# Design review: a minibinder against an HTH arsR-type domain-containing protein

A helical tryptophan is the most distinctive residue of this site, its broad indole ring offering both a nonpolar face and a hydrogen bond donor. It belongs to the target, an HTH arsR-type domain-containing protein, and shares the site with valines, a loop histidine and several acidic side chains.

Target sequence: MLEAETTDSLSKLFKVLGDPTRIKILWALNVHDLCVLDICEVLGMTKSAVSHQLGTLKEAKLVKARREGKEVYYSLDDEHVKEIFETGIVHVSHRCKADF

Starting minibinder, 92 residues: SEEARRAGREYDEAARRYREGKISAEEFLERALEAVERFPSLRPIAEMGRAVYRISVERLSRKGYSPSKARAIARAKLLKSLKMLLDILSSQ

The predicted pose of the binder on its target:
């Protein structure tokens, strides 16, 4: 039997993963750690839009940030996030195809 | 989806030829990306893949990896990510 706290956390996680833009960011980060400008280039998005999405992902503990010199780089938070992300891609990809 | 199943079969054929020594790792990657990008519904995945591959190679080179090592690392990661996605989409 799942406790209410665990159920709430799972619900919030799936809400975050249910966004096609955040899934694209996570997919790119699954290949390599990237800074905001890198993600802008990969996805064709504005810096403010990417920064907003990374904030949401970081708050959900799906990505982590580190500073290297003048740049802040993002990566997937841990290996469990990679596994969850892979499952979430299947779910969101069905909806993204319908939205093309 | 049917497009994903077709792209997955092309990916698997390229992977097999690579394992058999019939094509290079670079040719395998190019065939995998071409298999994905020929289908309109999958083309954004190939475009993103090419972009993130280029960035990954540049970043690894700045960290001191040789050009060939940087390409090998980035290639392996992209191929694994593409296969995973194609398998998932093919089950639809």
């Amino acid at each position: 039997m799942l406790e209410a706290e665990t159920t709430d956390s799972l619900s919030k996680l799936f809400k975050v993963l249910g966004d096609p833009t955040r899934i694209k960011i996570l997919w790119a980060l699954n290949v390599h750690d990237l800074c905001v400008l890198d993600i802008c280039e990969v996805l064709g998005m504005t810096k403010s839009a990417v920064s907003h999405q990374l904030g949401t992902l970081k708050e959900a503990k799906l990505v982590k940030a580190r500073r290297e010199g003048k740049e802040v780089y993002y990566s997937l938070d841990d290996e469990h996030v990679k596994e969850i992300f892979e499952t979430g891609i299947v779910h969101v990809s069905h909806r993204c195809k319908a939205d093309f | 989806s049917e497009e994903a199943r077709r792209a997955g079969r092309e990916y698997d054929e390229a992977a097999r030829r690579y394992r058999e020594g019939k094509i290079s790792a670079e040719e395998f990657l190019e065939r995998a990306l071409e298999a994905v990008e020929r289908f309109p519904s999958l083309r954004p995945i190939a475009e993103m893949g090419r972009a993130v591959y280029r960035i990954s190679v540049e970043r690894l080179s700045r960290k001191g990896y040789s050009p060939s090592k940087a390409r090998a690392i980035a290639r392996a990661k992209l191929l694994k990510s593409l296969k995973m996605l194609l398998d998932i989409l093919s089950s639809q």

Nothing here was measured: every structure and every effect on binding came from computational prediction.

The starting binder met the target with its third and fourth helices. Helix 3 ran from the target's Trp27 and Val42 past Asp38 and Glu41 to His32 and Tyr73. Helix 4 also lay against the target's Trp27 and continued toward Glu86 and His94. A script chose the replacements, all in the binder, and each trial was built on and compared with the best design so far.

## The nonpolar patch around the target's Trp27 and Val31

Trial 1 made M48Y+S81F+L85F, and the predicted effect on binding was strongly negative. The binder's Met48 had rested against the target's Lys24, Trp27 and Val42. On binder helix 4, Ser81 had hydrogen bonded to that tryptophan and Leu85 had grazed it. The variant could not be placed reliably on the target. Three new aromatic rings may have crowded the indole, although no single replacement could be blamed.

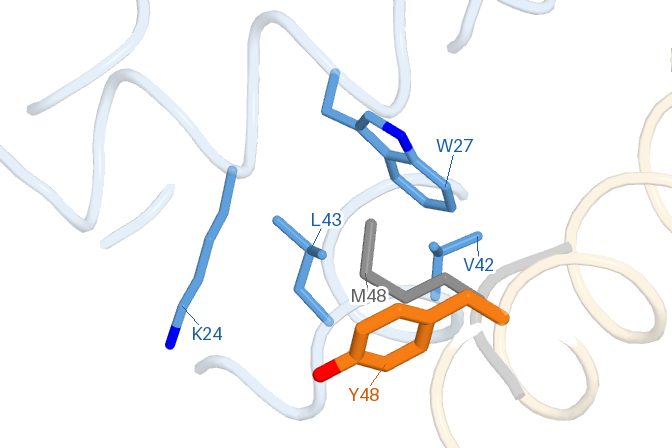
M48Y is shown with the target's Lys24, Trp27, Val42 and Leu43, the old side chain in gray, the new one in orange and the target's residues in blue. In every panel, a dashed line is a polar contact in that particular model; some don't hold up in repeat predictions, and the text doesn't count them.

Under V52K, in trial 2, the computed affinity moved sharply downward. Val52, on binder helix 3, had sat against the target's Val31 and Leu34, and with lysine there no dependable complex emerged. A charged amine among those nonpolar groups would probably have had to shed water with little in return.

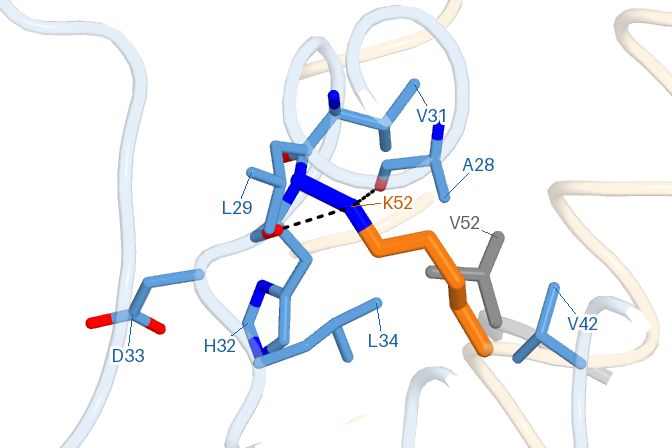
V52K is shown among target residues including Ala28, Val31, Leu34 and Val42.

## Helix 3 at the target's Asp38

In the I55E variant of trial 3, the binder's modelled hold on the target was much weaker. The binder's Ile55 had leaned on the target's Asp38, whereas the variant had no well-defined position on the target. The likely cause was repulsion, since the new carboxylate would have faced a helix already carrying the target's Asp38 and Glu41.

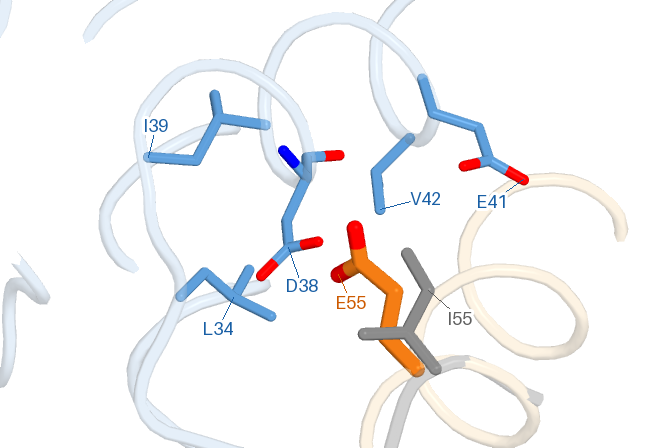
I55E, with the variant overlaid on the earlier design's pose, is shown near the target's Leu34, Asp38, Glu41 and Val42.

Where R59K was made, in trial 4, the predicted affinity climbed. The binder's Arg59 had lain against the target's His32 and Tyr73 and formed a salt bridge with Asp38. Lysine kept all of this and added a hydrogen bond to the tyrosine, while the binder's Val52 lost touch with the target's Leu34. The compact amine may have suited the space between acid and tyrosine better than a broad guanidinium group. R59K was carried forward.

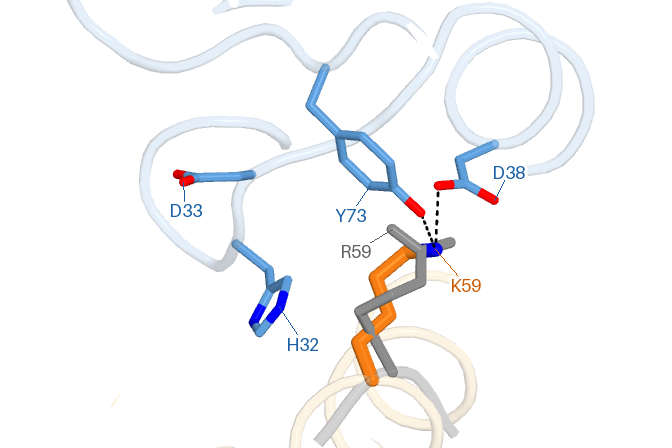
R59K is shown with the target's His32, Asp33, Asp38 and Tyr73.

## Helix 3 at the target's Trp27, His32 and Glu41

With M48K, in trial 5, the binder was predicted to bind far less tightly. Its Met48 had spanned the target's Lys24, Trp27 and Val42, and the lysine variant gave no trustworthy arrangement of the two chains. Lysine resembles methionine in length and flexibility, but it would have brought a charge to a nonpolar patch beside another lysine. Taken with the less conclusive tyrosine of trial 1, this suggested a need for a flexible, nonpolar side chain.

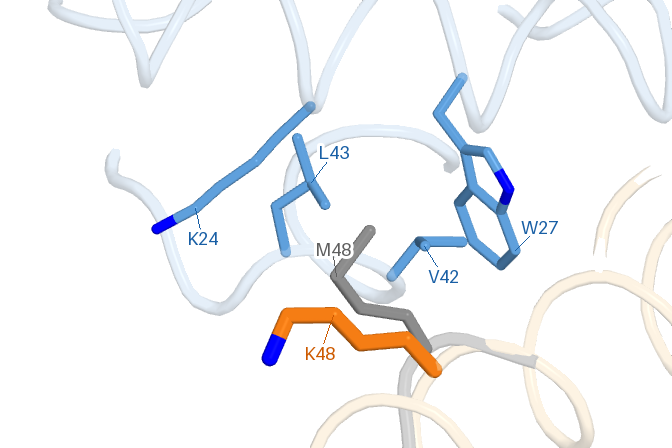
M48K is shown beside the target's Lys24, Trp27, Val42 and Leu43.

The S56F variant of trial 6 was modelled as a much weaker binder than the best design so far. The binder's Ser56 had sat against the target's His32 and hydrogen bonded to it. With phenylalanine, the binding position became uncertain. The replacement both removed a hydroxyl and added a large ring, and crowding of the histidine loop was a plausible explanation.

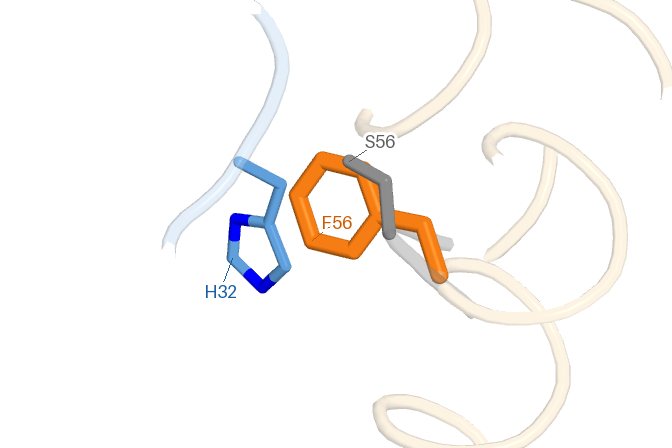
S56F is shown next to the target's His32.

Trial 7 made R54N, whose computed effect on binding was negative. The binder's Arg54 had formed a salt bridge with the target's Glu41, while asparagine made no lasting contact. Shorter and uncharged, it presumably could neither reach the glutamate nor attract it as arginine had.

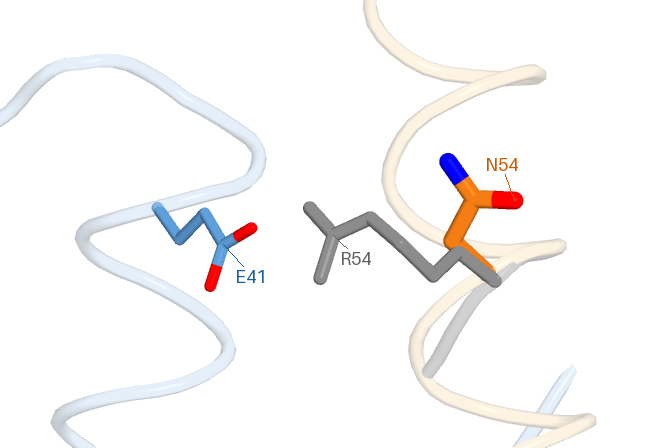
R54N is shown with the target's Glu41.

## The flanks of the interface

Under L60F+M84R+S91A, in trial 8, the predicted affinity moved downward. At binder position 60, phenylalanine met the target's His32 as leucine had. The binder's Met84 had rested on the target's Glu86, but arginine only brushed Glu86 and Val90, forming no salt bridge despite its charge. Binder position 91 traded a faint contact with the target's His94 for one with Ser93, and the binder's Val52 gained contact with the target's Val42. Looser packing at position 84 may have contributed, but the trial did not isolate it.

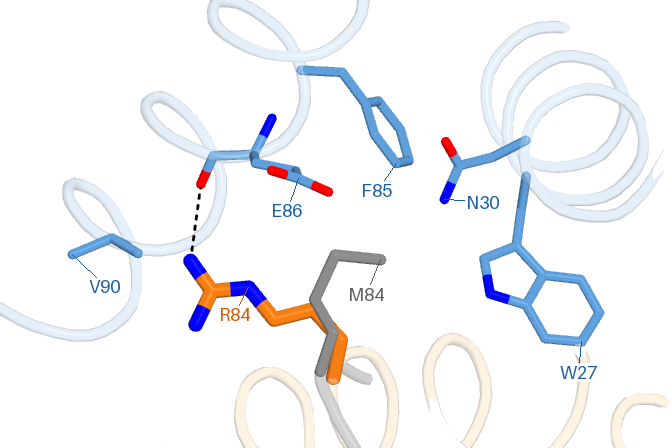
M84R is shown with the target's Trp27, Asn30, Phe85, Glu86 and Val90.

Where I45V+K69E+L85I was made, in trial 9, the modelled affinity slipped. In the best design so far, the binder's Ile45 and Leu85 both reached the target's Phe100, and neither replacement did. The binder's Val45 merely skimmed the target's Trp27, while Ile85 kept leucine's contact with that ring. Binder position 69 had no stable contact with either charge. Reduced nonpolar contact was a reasonable reading, though an effect of the charge reversal could not be excluded.

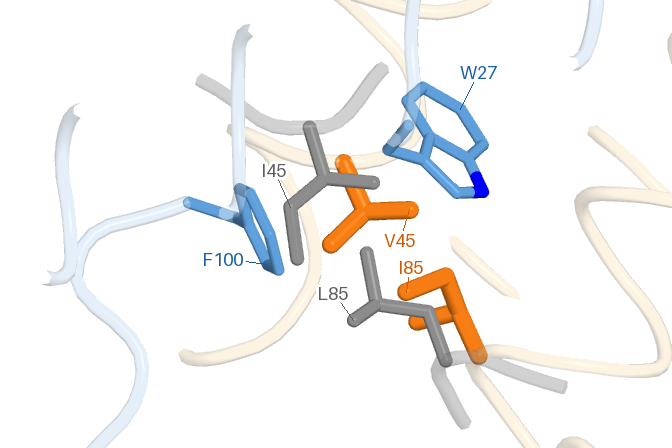
L85I and I45V are shown with the target's Trp27 and Phe100.

## Helix 4 against the target's Trp27

With S81A, in trial 10, the binder appeared in the prediction to bind more tightly. Its Ser81 had lain against the target's Trp27, with a backbone hydrogen bond to that residue and a further hydrogen bond to the target's Asn30. Alanine kept both tryptophan interactions and gave up the asparagine. A methyl group suits an aromatic surface and favors a helix, which may have outweighed the lost bond without adding the bulk tried in trial 1. S81A joined R59K in the best design so far.

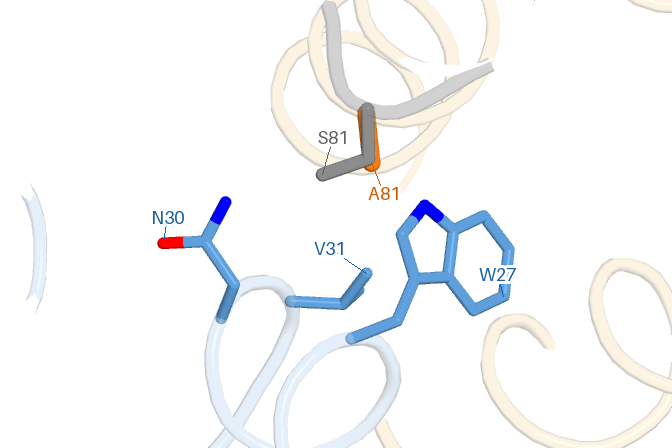
S81A is shown beside the target's Trp27, Asn30 and Val31.

The L78I variant of trial 11 was computed to be a far weaker binder than the best design so far. The binder's Leu78 had touched the target's Trp27, whereas isoleucine met Val31 instead. The binder's Leu82 also came away from the tryptophan, and its Gln92 lost a hydrogen bond to the backbone of the target's Ser93. The two side chains are isomers, so shape was the likely issue: branching closer to the backbone seemed to spoil the fit of helix 4 around the indole.

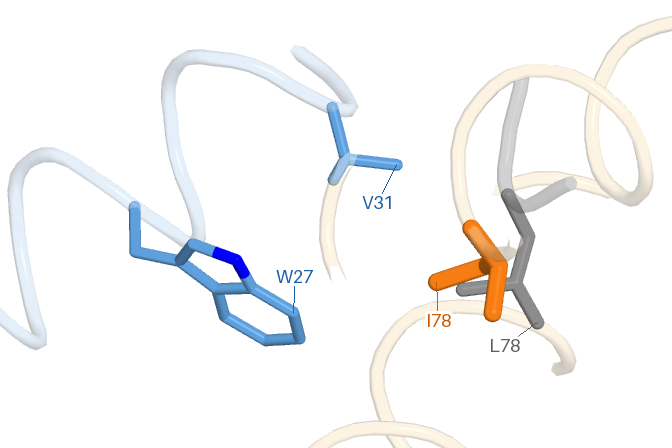
L78I is shown with the target's Trp27 and Val31.

## The target's acidic residues and His32 loop

Trial 12 combined R54H+K59E+S91L, and the predicted effect on binding was strongly negative. The binder's His54 lost the salt bridge to the target's Glu41. Its Glu59 still met the target's His32 and hydrogen bonded to Tyr73, but no longer paired with Asp38, and its Leu91 made no persistent contact. Elsewhere the binder gained contacts with the target's Leu34 and Leu43 and lost those with Phe100 and the Ser93 backbone. Losing the charge pairing was the likeliest cause, in keeping with trial 7, although each replacement's share was unknown.

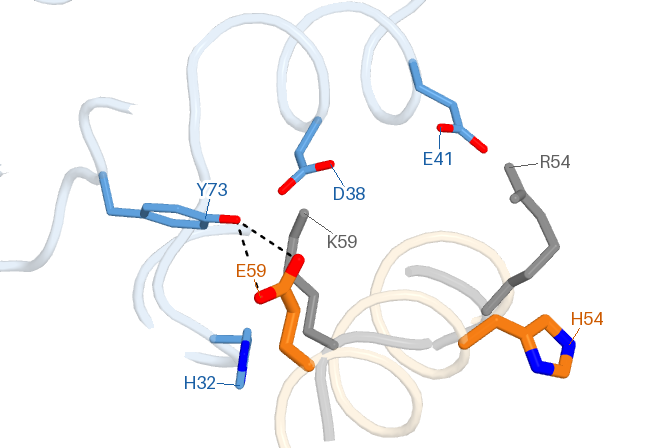
K59E and R54H are shown with the target's His32, Asp38, Glu41 and Tyr73.

Under E47R+S56A+K77R, in trial 13, the computed affinity moved upward. The binder's Arg77 kept lysine's contact with the target's Val31 and added hydrogen bonds to that residue's backbone and to His32. The binder's Ala56 stayed against the histidine without serine's hydrogen bond, which pointed to bulk as the trouble in trial 6. Its Arg47, like the glutamate before, had no regular partner on the target. A salt bridge appeared between the binder's Lys80 and the target's Glu86, while contacts with the target's Phe100 and Ser93 backbone disappeared.

The new bonds to the loop may have helped, as may a more positive charge near an acidic surface, but the credit belonged to the set. All three replacements were carried forward.

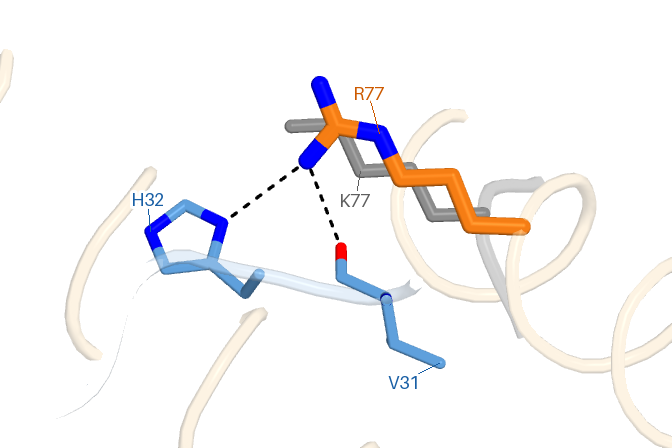
K77R is shown next to the target's Val31 and His32.

## The end of helix 4 and the face of helix 3

In the L89Y variant of trial 14, the binder's predicted hold on the target was weaker. Its Leu89 had made only glancing contact with the target's Phe100, and tyrosine found no consistent partner. The binder shifted, bringing its Asp87 against the target's Ser93, while its Met48, Val52 and Leu78 parted from the target's Lys24, Ala28 and Trp27, respectively. A change at the edge thus seemed to disturb packing at the center.

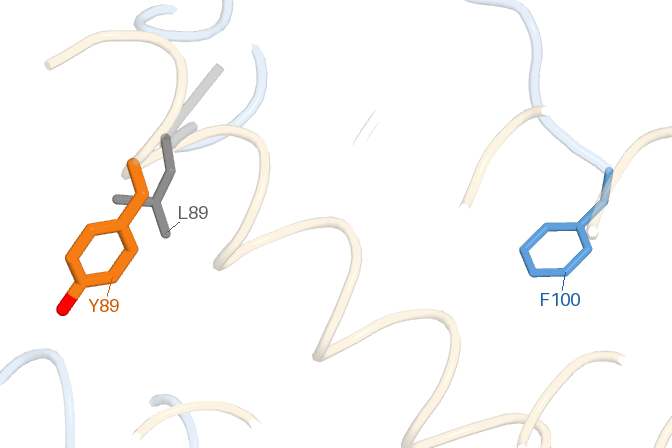
L89Y is shown with the target's Phe100.

Where I55L was made, in trial 15, the modelled affinity was roughly preserved. Leucine kept the contact with the target's Asp38, and both it and the binder's Lys59 now reached the target's Leu34. The added contacts brought no evident benefit, so isoleucine stayed. The position apparently accepted either aliphatic shape, though not the acid of trial 3.

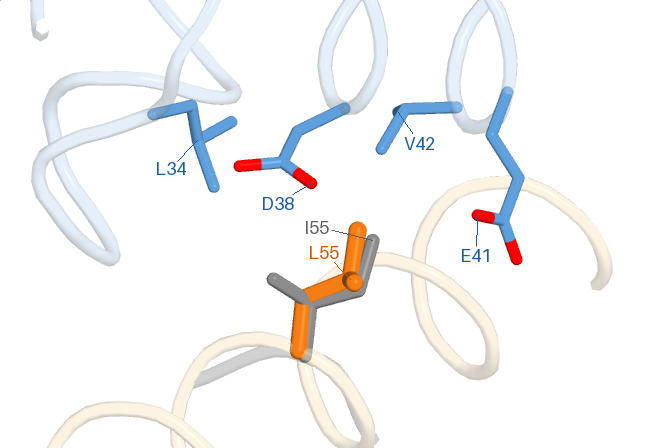
I55L is shown among the target's Leu34, Asp38, Glu41 and Val42.

With D87Q, in trial 16, the binder was predicted to bind about as tightly as before. Neither aspartate nor glutamine at this helix 4 position held a contact with the target, which probably explained why removing the charge mattered little. The replacement was not kept.

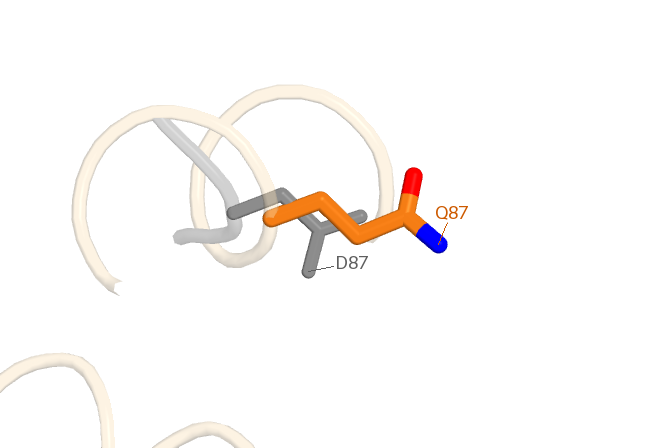
D87Q is shown on the binder, with no target residue near enough to be drawn.

The K59F+L85R+D87E variant of trial 17 was modelled as a much weaker binder than the best design so far. The binder's Lys59 had engaged the target's His32, Asp38 and Tyr73, its Leu85 had lain against the target's Trp27, and its Asp87 had lacked a partner. The variant's placement was too uncertain to read new contacts. Phenylalanine could not have kept the salt bridge, and arginine would have put a charge into nonpolar packing, so either might have done the damage.

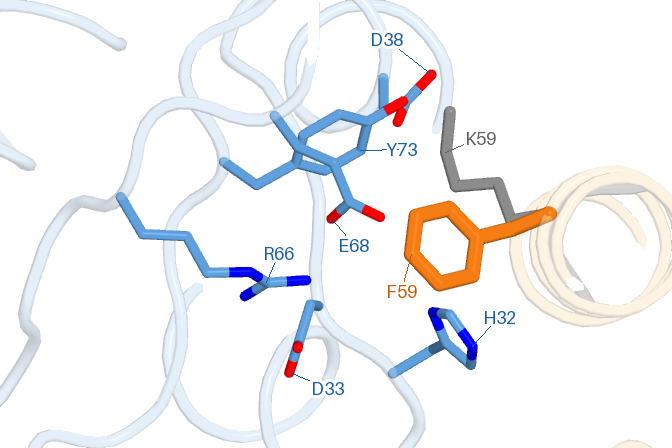
K59F is shown with target residues including His32, Asp38, Arg66 and Tyr73.

Trial 18 made V52L, and its computed effect on binding was negative. The binder's Val52 had nestled among the target's Ala28, Val31 and Val42. Leucine kept those neighbors and also reached the target's Trp27, but the binder's Met48 lost the target's Lys24 and its Leu78 lost the tryptophan. The larger side chain may have wedged the surfaces apart. Together with V52K, this suggested room for only a compact nonpolar group.

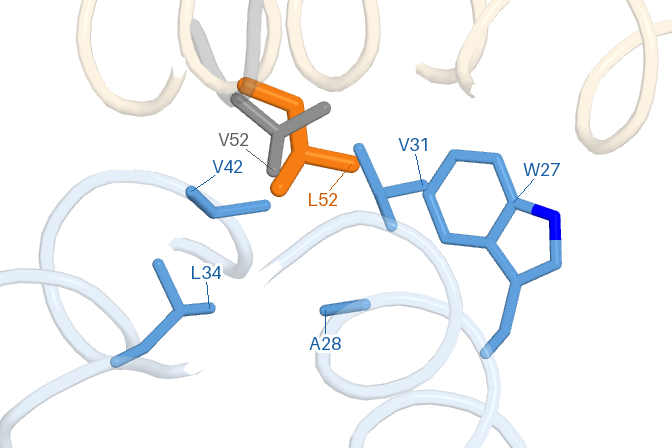
V52L is shown among the target's Trp27, Ala28, Val31, Leu34 and Val42.

## The whole interface

The best design overall came from trial 13 and carried E47R+S56A+R59K+K77R+S81A. It was predicted to bind far better than the starting design, and its interface was modelled with confidence.

Final sequence: SEEARRAGREYDEAARRYREGKISAEEFLERALEAVERFPSLRPIARMGRAVYRIAVEKLSRKGYSPSKARAIARARLLKALKMLLDILSSQ

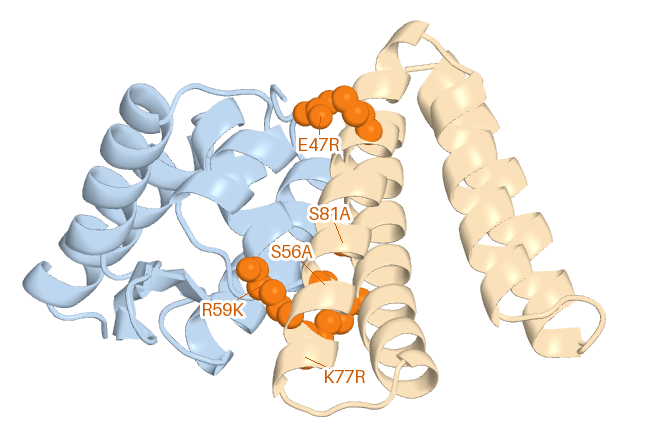
The whole final complex is shown with the target in pale blue, the binder in pale orange and the side chains that differ from the start as orange spheres.

The predictions favored a closely fitted nonpolar surface over the target's Trp27, Ala28, Val31 and Val42. On the binder, that meant flexible methionine at 48, compact valine at 52, leucine at 78 and small alanine at 81, supported by Leu82 and Leu85. Position 55 took isoleucine or leucine about equally well.

Around that center, they favored positive binder side chains that reached the target's acids: arginine at 54 for Glu41, and lysine at 59 for Asp38 and the nearby Tyr73. At the target's His32 loop, the preferred design paired a small residue at binder position 56 with a hydrogen-bonding arginine at 77, although that evidence came from a combined trial.

They disfavored lysine at binder positions 48 and 52, an acid at 55, loss of the salt bridges, and aromatic bulk at 56 or 89. Near the target's tryptophan, even conservative changes in size or branching, at binder positions 52 and 78, were predicted to cost affinity.